# Nanobody design against a DUF2288 protein

The target is a DUF2288 domain-containing protein from a Porticoccaceae bacterium.

Target sequence: MDDLRDHLNLETGKISWRELQKHYAAGNVMAVCKGADLIEIAIAFHEDKRSRVESWLSDKTLFEIDDQLALKLHETDAEHWAVVIPPFVLVQET

Starting nanobody, numbered sequentially along the chain: EVQLQASGGGLVQAGGSLRLSCAASRSISMLLTMGWYRQAPGKQRELVASIFLRGSTDYPDSVKGRFAISRDNAENTVYLQMNSLKPEDTAVYYCNTLNSRLQEFWGQGTQVTVSS

Co-folded model of the target and the binder:
């Protein structure tokens, strides 16, 4: 919906890995690959669209940050776009 | 890797109620799907209830309106409230989960027996 998309865009902010790290440690973070539409995915989470979420997980558009990647992101203090859809934090590298 | 422990089964008269519990061994807040399946002797395992990321639920017609799945995030536990039980509900009930890597994990079953 246009209103939901606009709301989620306004709620999307930049966060450094240093700030994101505590959310990652809590297990609440899902990452979105570069080039994908972060807000479209956030809408699907908000609306509990199971088939869409499973499809993105299957093709790895949406993924968990493993410890190896987390170490690299820590070393560069990588910046991300982040949007909160409780209990999840969806992130995408800038 | 997650271990699931289902409990709460037993013997109950038709028309009665039971509440099943499924506790996860690890603090996993990002499970994709949690669900309950059942298998009666000589039948295939069938979905009974599922709950997705934000709480949407799915039930087959055979139990819709009688069974309710719910989640307690603080206890990392999923429940199945079974009301208006019928002898046809007699089965071993299993809980399962699907993680964000689309891997399935299954608990050991708990027997539910409904007498007429």
């Amino acid at each position: 919906m246009d209103d939901l998309r606009d709301h989620l865009n306004l709620e999307t902010g930049k966060i450094s890995w240093r700030e994101l790290q505590k959310h990652y440690a809590a297990g609440n973070v899902m990452a979105v690959c570069k080039g994908a539409d972060l807000i479209e995915i956030a809408i699907a989470f908000h609306e509990d669209k199971r088939s869409r979420v499973e499809s993105w997980l299957s093709d790895k558009t949406l993924f968990e940050i493993d410890d190896q990647l987390a170490l690299k992101l820590h070393e560069t203090d990588a910046e991300h776009w982040a949007v909160v859809i409780p209990p999840f934090v969806l992130v995408q590298e800038t | 890797e997650v271990q699931l422990q289902a409990s709460g089964g037993g013997l109950v008269q038709a028309g009665g109620s039971l509440r099943l519990s499924c506790a996860a061994s690890r603090s996993i807040s990002m499970l994709l799907t949690m669900g309950w399946y059942r298998q009666a002797p000589g039948k295939q395992r069938e979905l009974v209830a599922s709950i997705f990321l934000r709480g949407s639920t799915d039930y087959p017609d055979s139990v819709k309106g009688r069974f309710a799945i719910s989640r307690d995030n603080a206890e990392n536990t999923v429940y199945l409230q079974m009301n208006s039980l019928k002898p046809e509900d007699t089965a071993v009930y299993y809980c399962n989960t699907l993680n964000s890597r689309l891997q399935e994990f299954w608990g050991q079953g708990t027997q539910v027996t409904v007498s007429s």

All structures here are modelled, and every effect on binding comes from a computed interface score rather than an experiment.

## CDR1 and the target's E64 loop

The first mutant combines S29→P and L32→T in CDR1 with S50→I in CDR2. In the parent sequence, L32 rests against the target's helical L57, while S29 and S50 only graze its F88 and R50. The mutant is far inferior by the score, and the model cannot place it with confidence. Proline may constrain the loop and threonine offers less hydrophobic surface than leucine, but their effects cannot be separated.

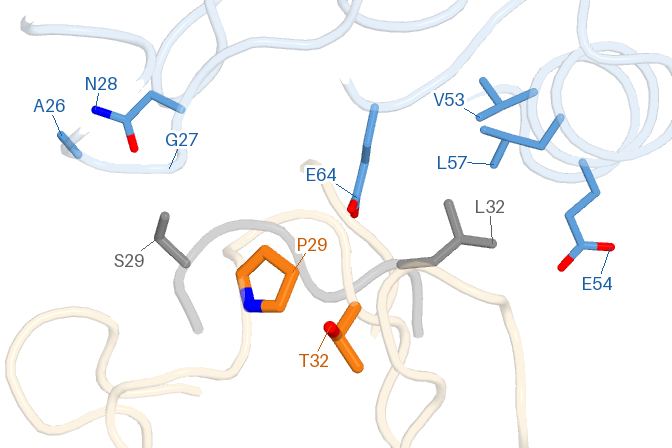
S29→P and L32→T overlaid on the parent pose near target G27, N28 and L57, with old side chains gray, new ones orange and target residues blue. Only one of the repeated predictions is pictured each time, with dashes for its possible hydrogen bonds; only those that persist from model to model count as bonds in the text.

The next mutant carries only S29→L, replacing the serine that brushes target F88. It is superior by the score and becomes the parent sequence. The leucine lies against E64 in a target loop, probably adding buried surface along the glutamate's carbon chain. Nearby, binder M30 trades its contact with target G27 for one with V29, and binder T33 eases away from target R50.

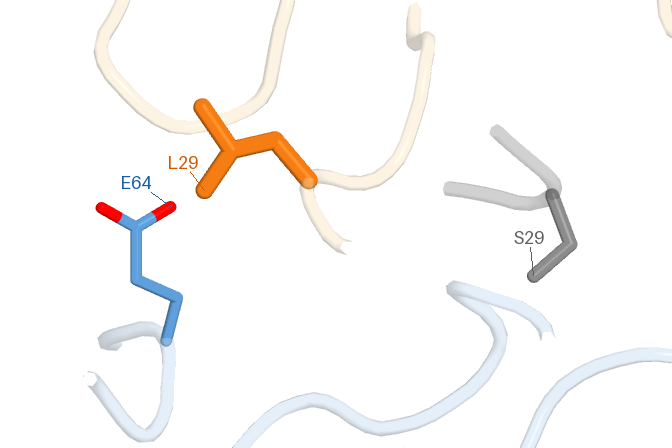
S29→L beside target E64, with the old binder overlaid on the new pose.

L29→E, L53→H and S100→D alter all three CDRs. L29 touches target E64, and S100 hydrogen-bonds to it while contacting target M30. L53 sits against target F45 and F88, with a backbone hydrogen bond to D48. By the score this combination is far inferior, and no reliable pose emerges. Placing acids near E64 could cause repulsion, and histidine is a more polar partner for the phenylalanines.

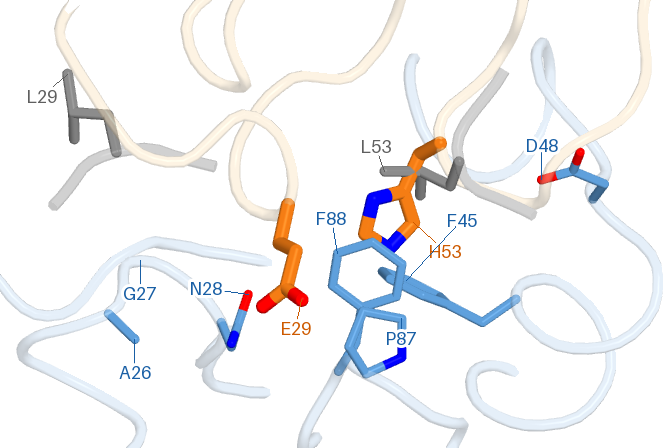
L53→H and L29→E overlaid on the parent pose near target N28, F45, D48 and F88.

## Contacts around Y24 and D48

Another mutant brings together I28→R, G55→Q and S100→A. Binder I28 skims target Y24, A25, G27 and D67, the G55 backbone bonds to target D48, and S100 contacts target M30 and E64. The result is inferior by the score. R28 gains contact with Y24 and a salt bridge to D67, Q55 keeps the backbone bond, and binder T33 returns to target R50. However, A100 has no hydroxyl for E64, the binder's S50 and S56 lose hydrogen bonds to R50 and D48, and its R54 no longer packs against D48. The new salt bridge apparently cannot repay these losses.

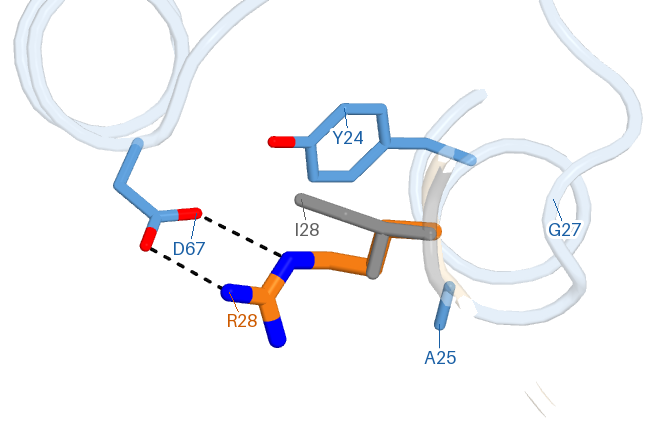
I28→R with target Y24, A25, G27 and D67.

R26→Y, M30→I, F52→Y and R101→K are tested together. Binder M30 nestles among target N28, V29, M30 and F88, and F52 lies against target D48, R50 and V53. The arginines make only glancing contacts, R26 with target A25 and A26, and R101 with E64 and D66. The score rates the mutant far inferior, and its placement is uncertain. A branched residue at 30 or an added hydroxyl at 52 may fit poorly in these closely packed sites.

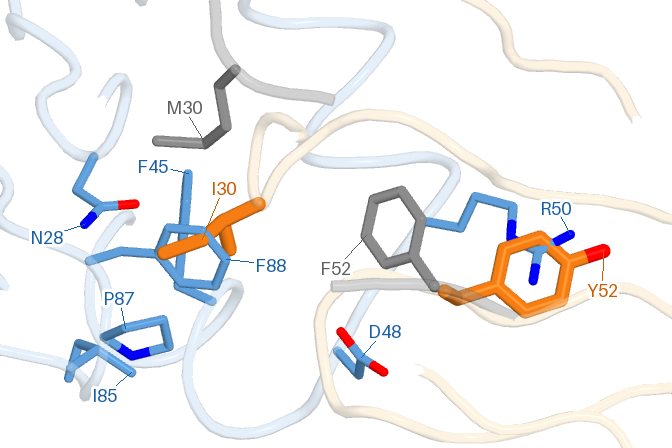
M30→I and F52→Y overlaid on the parent pose near target N28, D48, R50 and F88.

The substitutions S27→T, I28→Y, I51→L and L98→A all involve lightly engaged residues. S27 and I28 skirt the target's Y24 to G27 stretch, while I51 and L98 just reach its R50 and E54. This mutant proves far inferior by the score and lacks a dependable pose. The slight original contacts do not explain why.

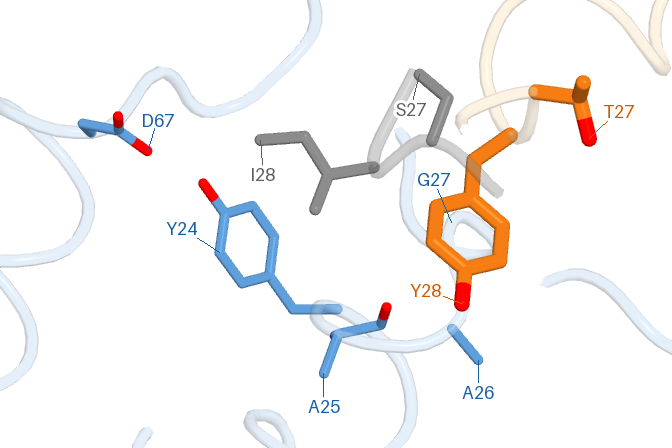
I28→Y and S27→T overlaid on the parent pose near target Y24, A26 and G27.

## The R50 helix and its neighbours

F52→L, made alone, replaces the CDR2 ring that spans target D48 and the helical R50 and V53. It is far inferior by the score, leaving no trustworthy model of the complex. Hydrophobicity alone therefore seems insufficient here. A broad, flat ring probably covers the arginine and valine in a way that leucine cannot.

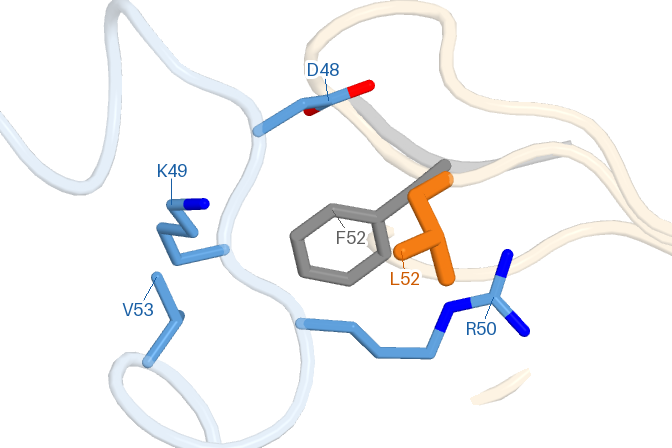
F52→L overlaid on the parent pose with target D48, K49, R50 and V53.

The following mutant has M30→V, F52→Y and L102→I. Binder M30 and F52 occupy the sites just described, and L102 in CDR3 leans on target L57 and S58. Although the changes look conservative, the mutant is far inferior by the score and has no convincing pose. Valine lacks methionine's reach, which may matter. F52→Y is also suspect, but it never appears alone.

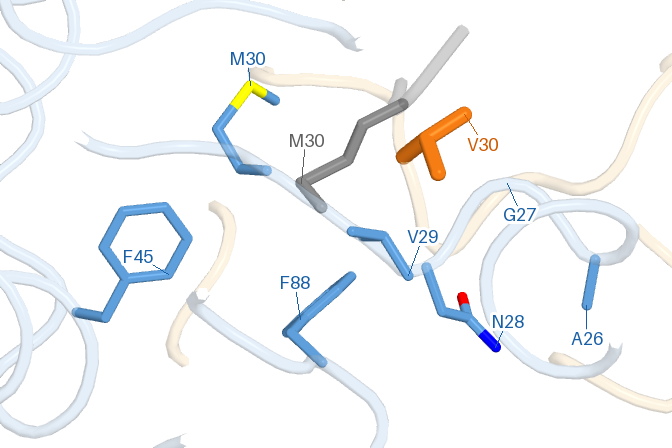
M30→V overlaid on the parent pose among target N28, V29, M30 and F88.

Next come I28→V, L31→I, T33→V and R54→L. I28 grazes the target around Y24, L31 has no steady partner, and T33 lightly meets target R50 and E54. R54 packs against target H46, D48 and I85, and hydrogen-bonds to the backbones of H46 and P86 and, through its own backbone, to D48. Superior by the score, this mutant is the new parent sequence.

V28 now settles against target Y24 and A25, V33 meets R50, and I31 still has no steady partner. L54 contacts H46, D48 and F88 and retains the backbone bond to D48. Closer nonpolar packing plausibly outweighs the loss of the arginine's other hydrogen bonds and of one between binder S50 and target R50, though no single substitution can take the credit.

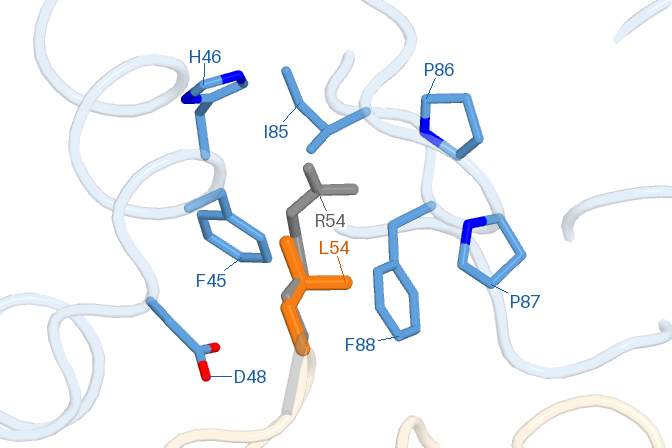
R54→L with target H46, D48, I85, P86 and F88.

## The F45 and F88 patch

L53→Y, L54→G, S56→A and L98→K are introduced as a set. L53 and L54 cover target F45, H46 and F88, L54 and S56 both bond to D48, and L98 brushes R50 and E54. The score marks the set as far inferior, with the binding pose unresolved. Glycine removes a packing side chain, alanine removes a hydroxyl suited to aspartate, and tyrosine may crowd the aromatic patch.

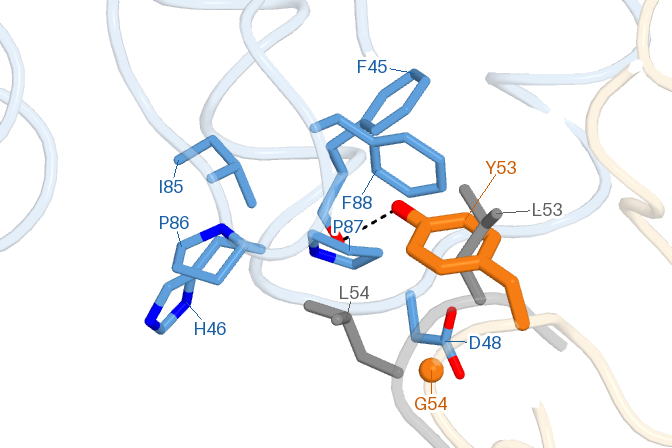
L53→Y and L54→G with target F45, H46, D48 and F88.

In a mutant with L29→Y, L53→M and S56→G, the affected contacts are L29 with target E64, L53 with F45 and F88, and S56 with D48. It comes out far inferior by the score. M53 still reaches both phenylalanines, but Y29 scarcely meets E64 and G56 keeps only the backbone bond to D48. Binder V28, M30 and L54 also lose contact with target Y24, V29 and H46, respectively, although L102 gains S58. The interface appears to loosen at several points.

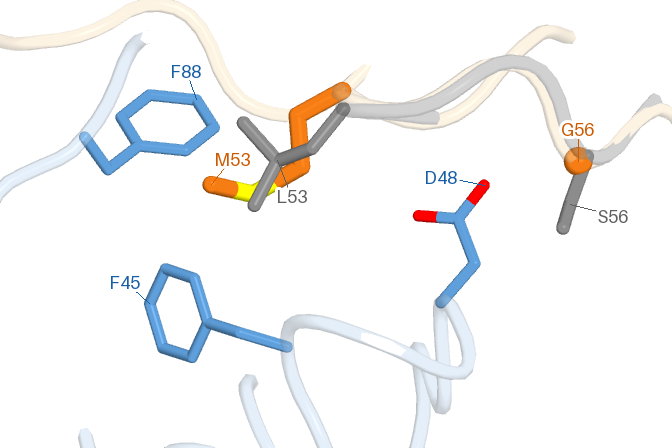
L53→M and S56→G with target F45, D48 and F88.

V28→L, L29→V and L32→F reshape CDR1, where V28 contacts target Y24 and A25, L29 contacts E64, and L32 contacts L57. This trio is far inferior by the score. V29 holds on to E64 and F32 extends to target M30 and V53 as well as L57, but L28 leaves its helix partners and only skims G27. The loss at 28 or crowding by the new ring could be responsible; touching more residues need not mean fitting better.

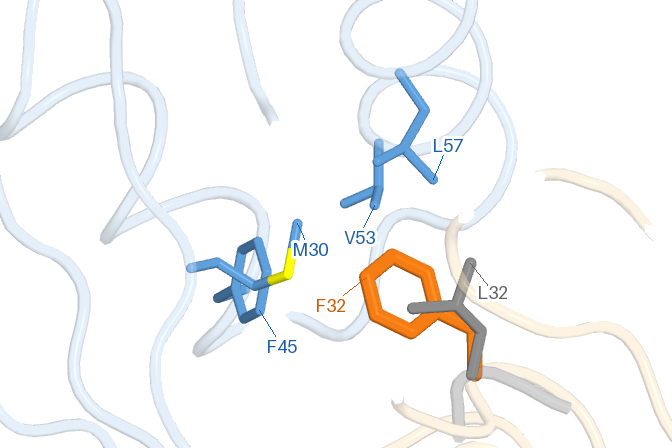
L32→F with target M30, F45, V53 and L57.

The single substitution L54→W changes the leucine lying among target H46, D48 and F88. By the score, tryptophan is far inferior, and the model finds no settled pose. Since both flexible arginine and compact leucine are accommodated here, the rigid double ring is probably the wrong shape for the space.

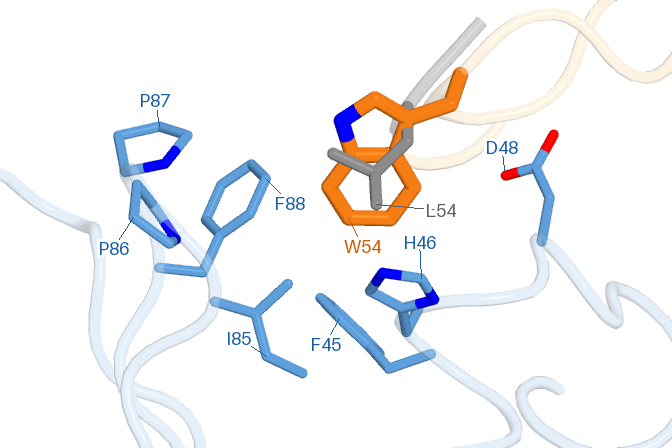
L54→W with target H46, D48, I85 and F88.

Another combination is L29→R, F52→L, L54→P and G55→Y. L29 touches target E64, F52 covers D48, R50 and V53, and the backbones of L54 and G55 bond to D48. The mutant ranks as far inferior by the score and cannot be positioned reliably. F52→L was damaging alone and could suffice to explain this. Proline also lacks the backbone NH that an aspartate can accept a hydrogen bond from.

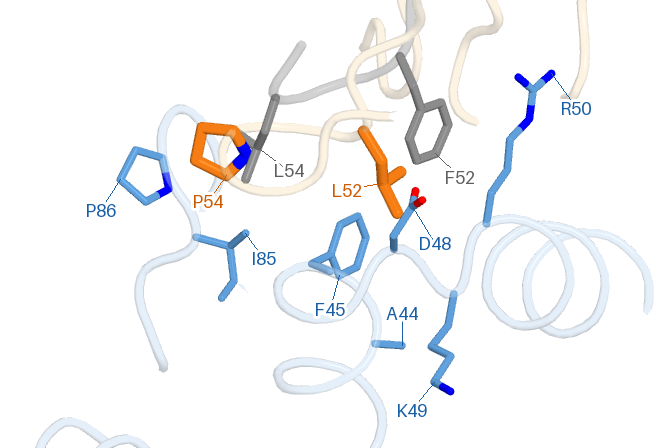
L54→P and F52→L with target F45, D48, R50 and I85.

## CDR3 and the acidic residues E54 and E64

L29→S restores the starting serine, alongside L98→Y and Q103→K in CDR3. L29 rests on target E64, L98 only grazes R50 and E54, and Q103 has no lasting contact. The score finds this mutant superior, so it takes over as the parent sequence.

S29 now hydrogen-bonds to E64, Y98 lies against E54, and K103 has no steady partner. Elsewhere, binder S27 forms a backbone-to-backbone bond with target G27, binder M30 reaches F45, and framework N73 meets P87. Leucine was preferable to serine at 29 earlier, so either the best choice depends on its neighbours or the accompanying substitutions supply the gain.

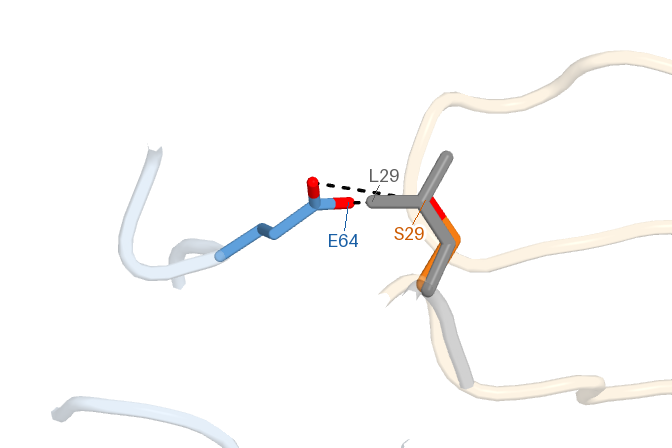
L29→S beside target E64.

V28→N, F52→E and R101→Y are then combined. V28 contacts target Y24, F52 covers D48, R50 and V53, and R101 by now packs against E64 and forms a salt bridge with it. The outcome is far inferior by the score, without a credible pose. The mutant gives up a nonpolar side chain, an aromatic ring and a positive charge, and it puts an acid near D48. Any of these could contribute.

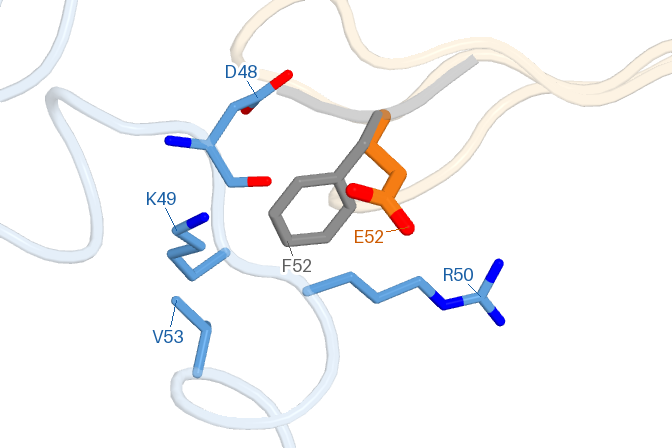
F52→E overlaid on the parent pose with target D48, K49, R50 and V53.

V28→G, F52→L and S100→T change the valine against target Y24, the ring over R50 and V53, and the serine that touches target M30 and bonds to E64. This mutant, too, is far inferior by the score and has no well-defined pose. Because it includes F52→L, it says little about the other substitutions.

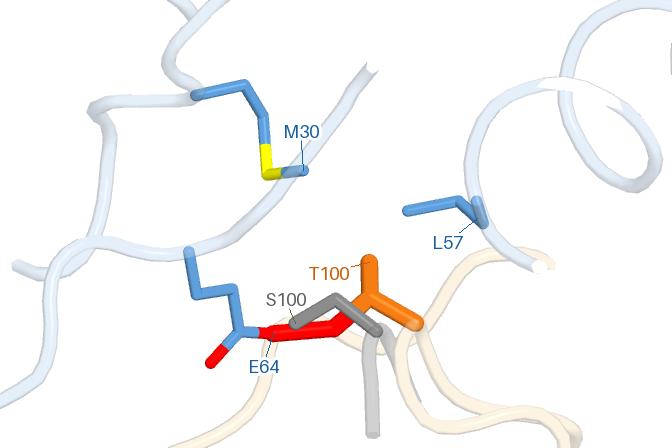
S100→T with target M30, L57 and E64.

## What the target favors

The best design is the parent sequence established by L29→S, L98→Y and Q103→K, and it is far superior to the start by the score. Its net substitutions are I28→V, L31→I, T33→V, R54→L, L98→Y and Q103→K, and its interface is predicted with confidence.

Final sequence: EVQLQASGGGLVQAGGSLRLSCAASRSVSMILVMGWYRQAPGKQRELVASIFLLGSTDYPDSVKGRFAISRDNAENTVYLQMNSLKPEDTAVYYCNTYNSRLKEFWGQGTQVTVSS

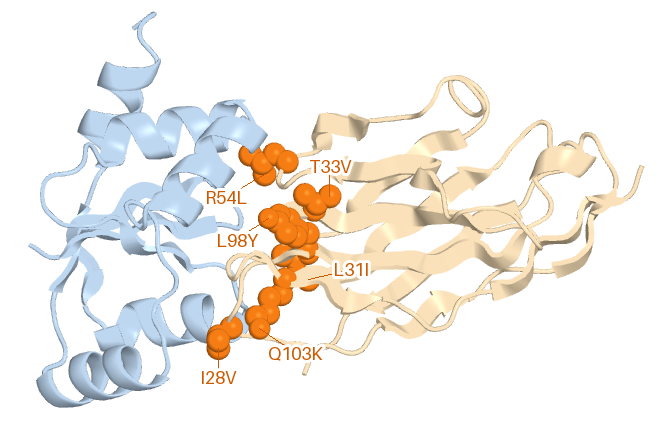
The final complex, with the target pale blue, the binder pale orange and side chains that differ from the start as orange spheres.

The predictions favor a binder that covers the target's F45 and F88 patch with flexible or medium-sized hydrophobic side chains: methionine at 30 and leucines at 53 and 54. They favor phenylalanine at 52 over target R50 and V53, small valines at 28 and 33 against Y24 and R50, and leucines at 32 and 102 against L57.

The target's acidic residues are best served by hydrogen-bond donors. D48 engages the binder backbone at 54 to 56 and the S56 hydroxyl, while E64 engages S29, S100 and R101. Y98 adds packing against E54.

The clearest substitutions to avoid are F52→L and L54→W, each tested alone. Evidence from combined mutants more tentatively argues against placing acids near D48 or E64, removing the hydroxyls at 56 and 100, or putting branched side chains at 30.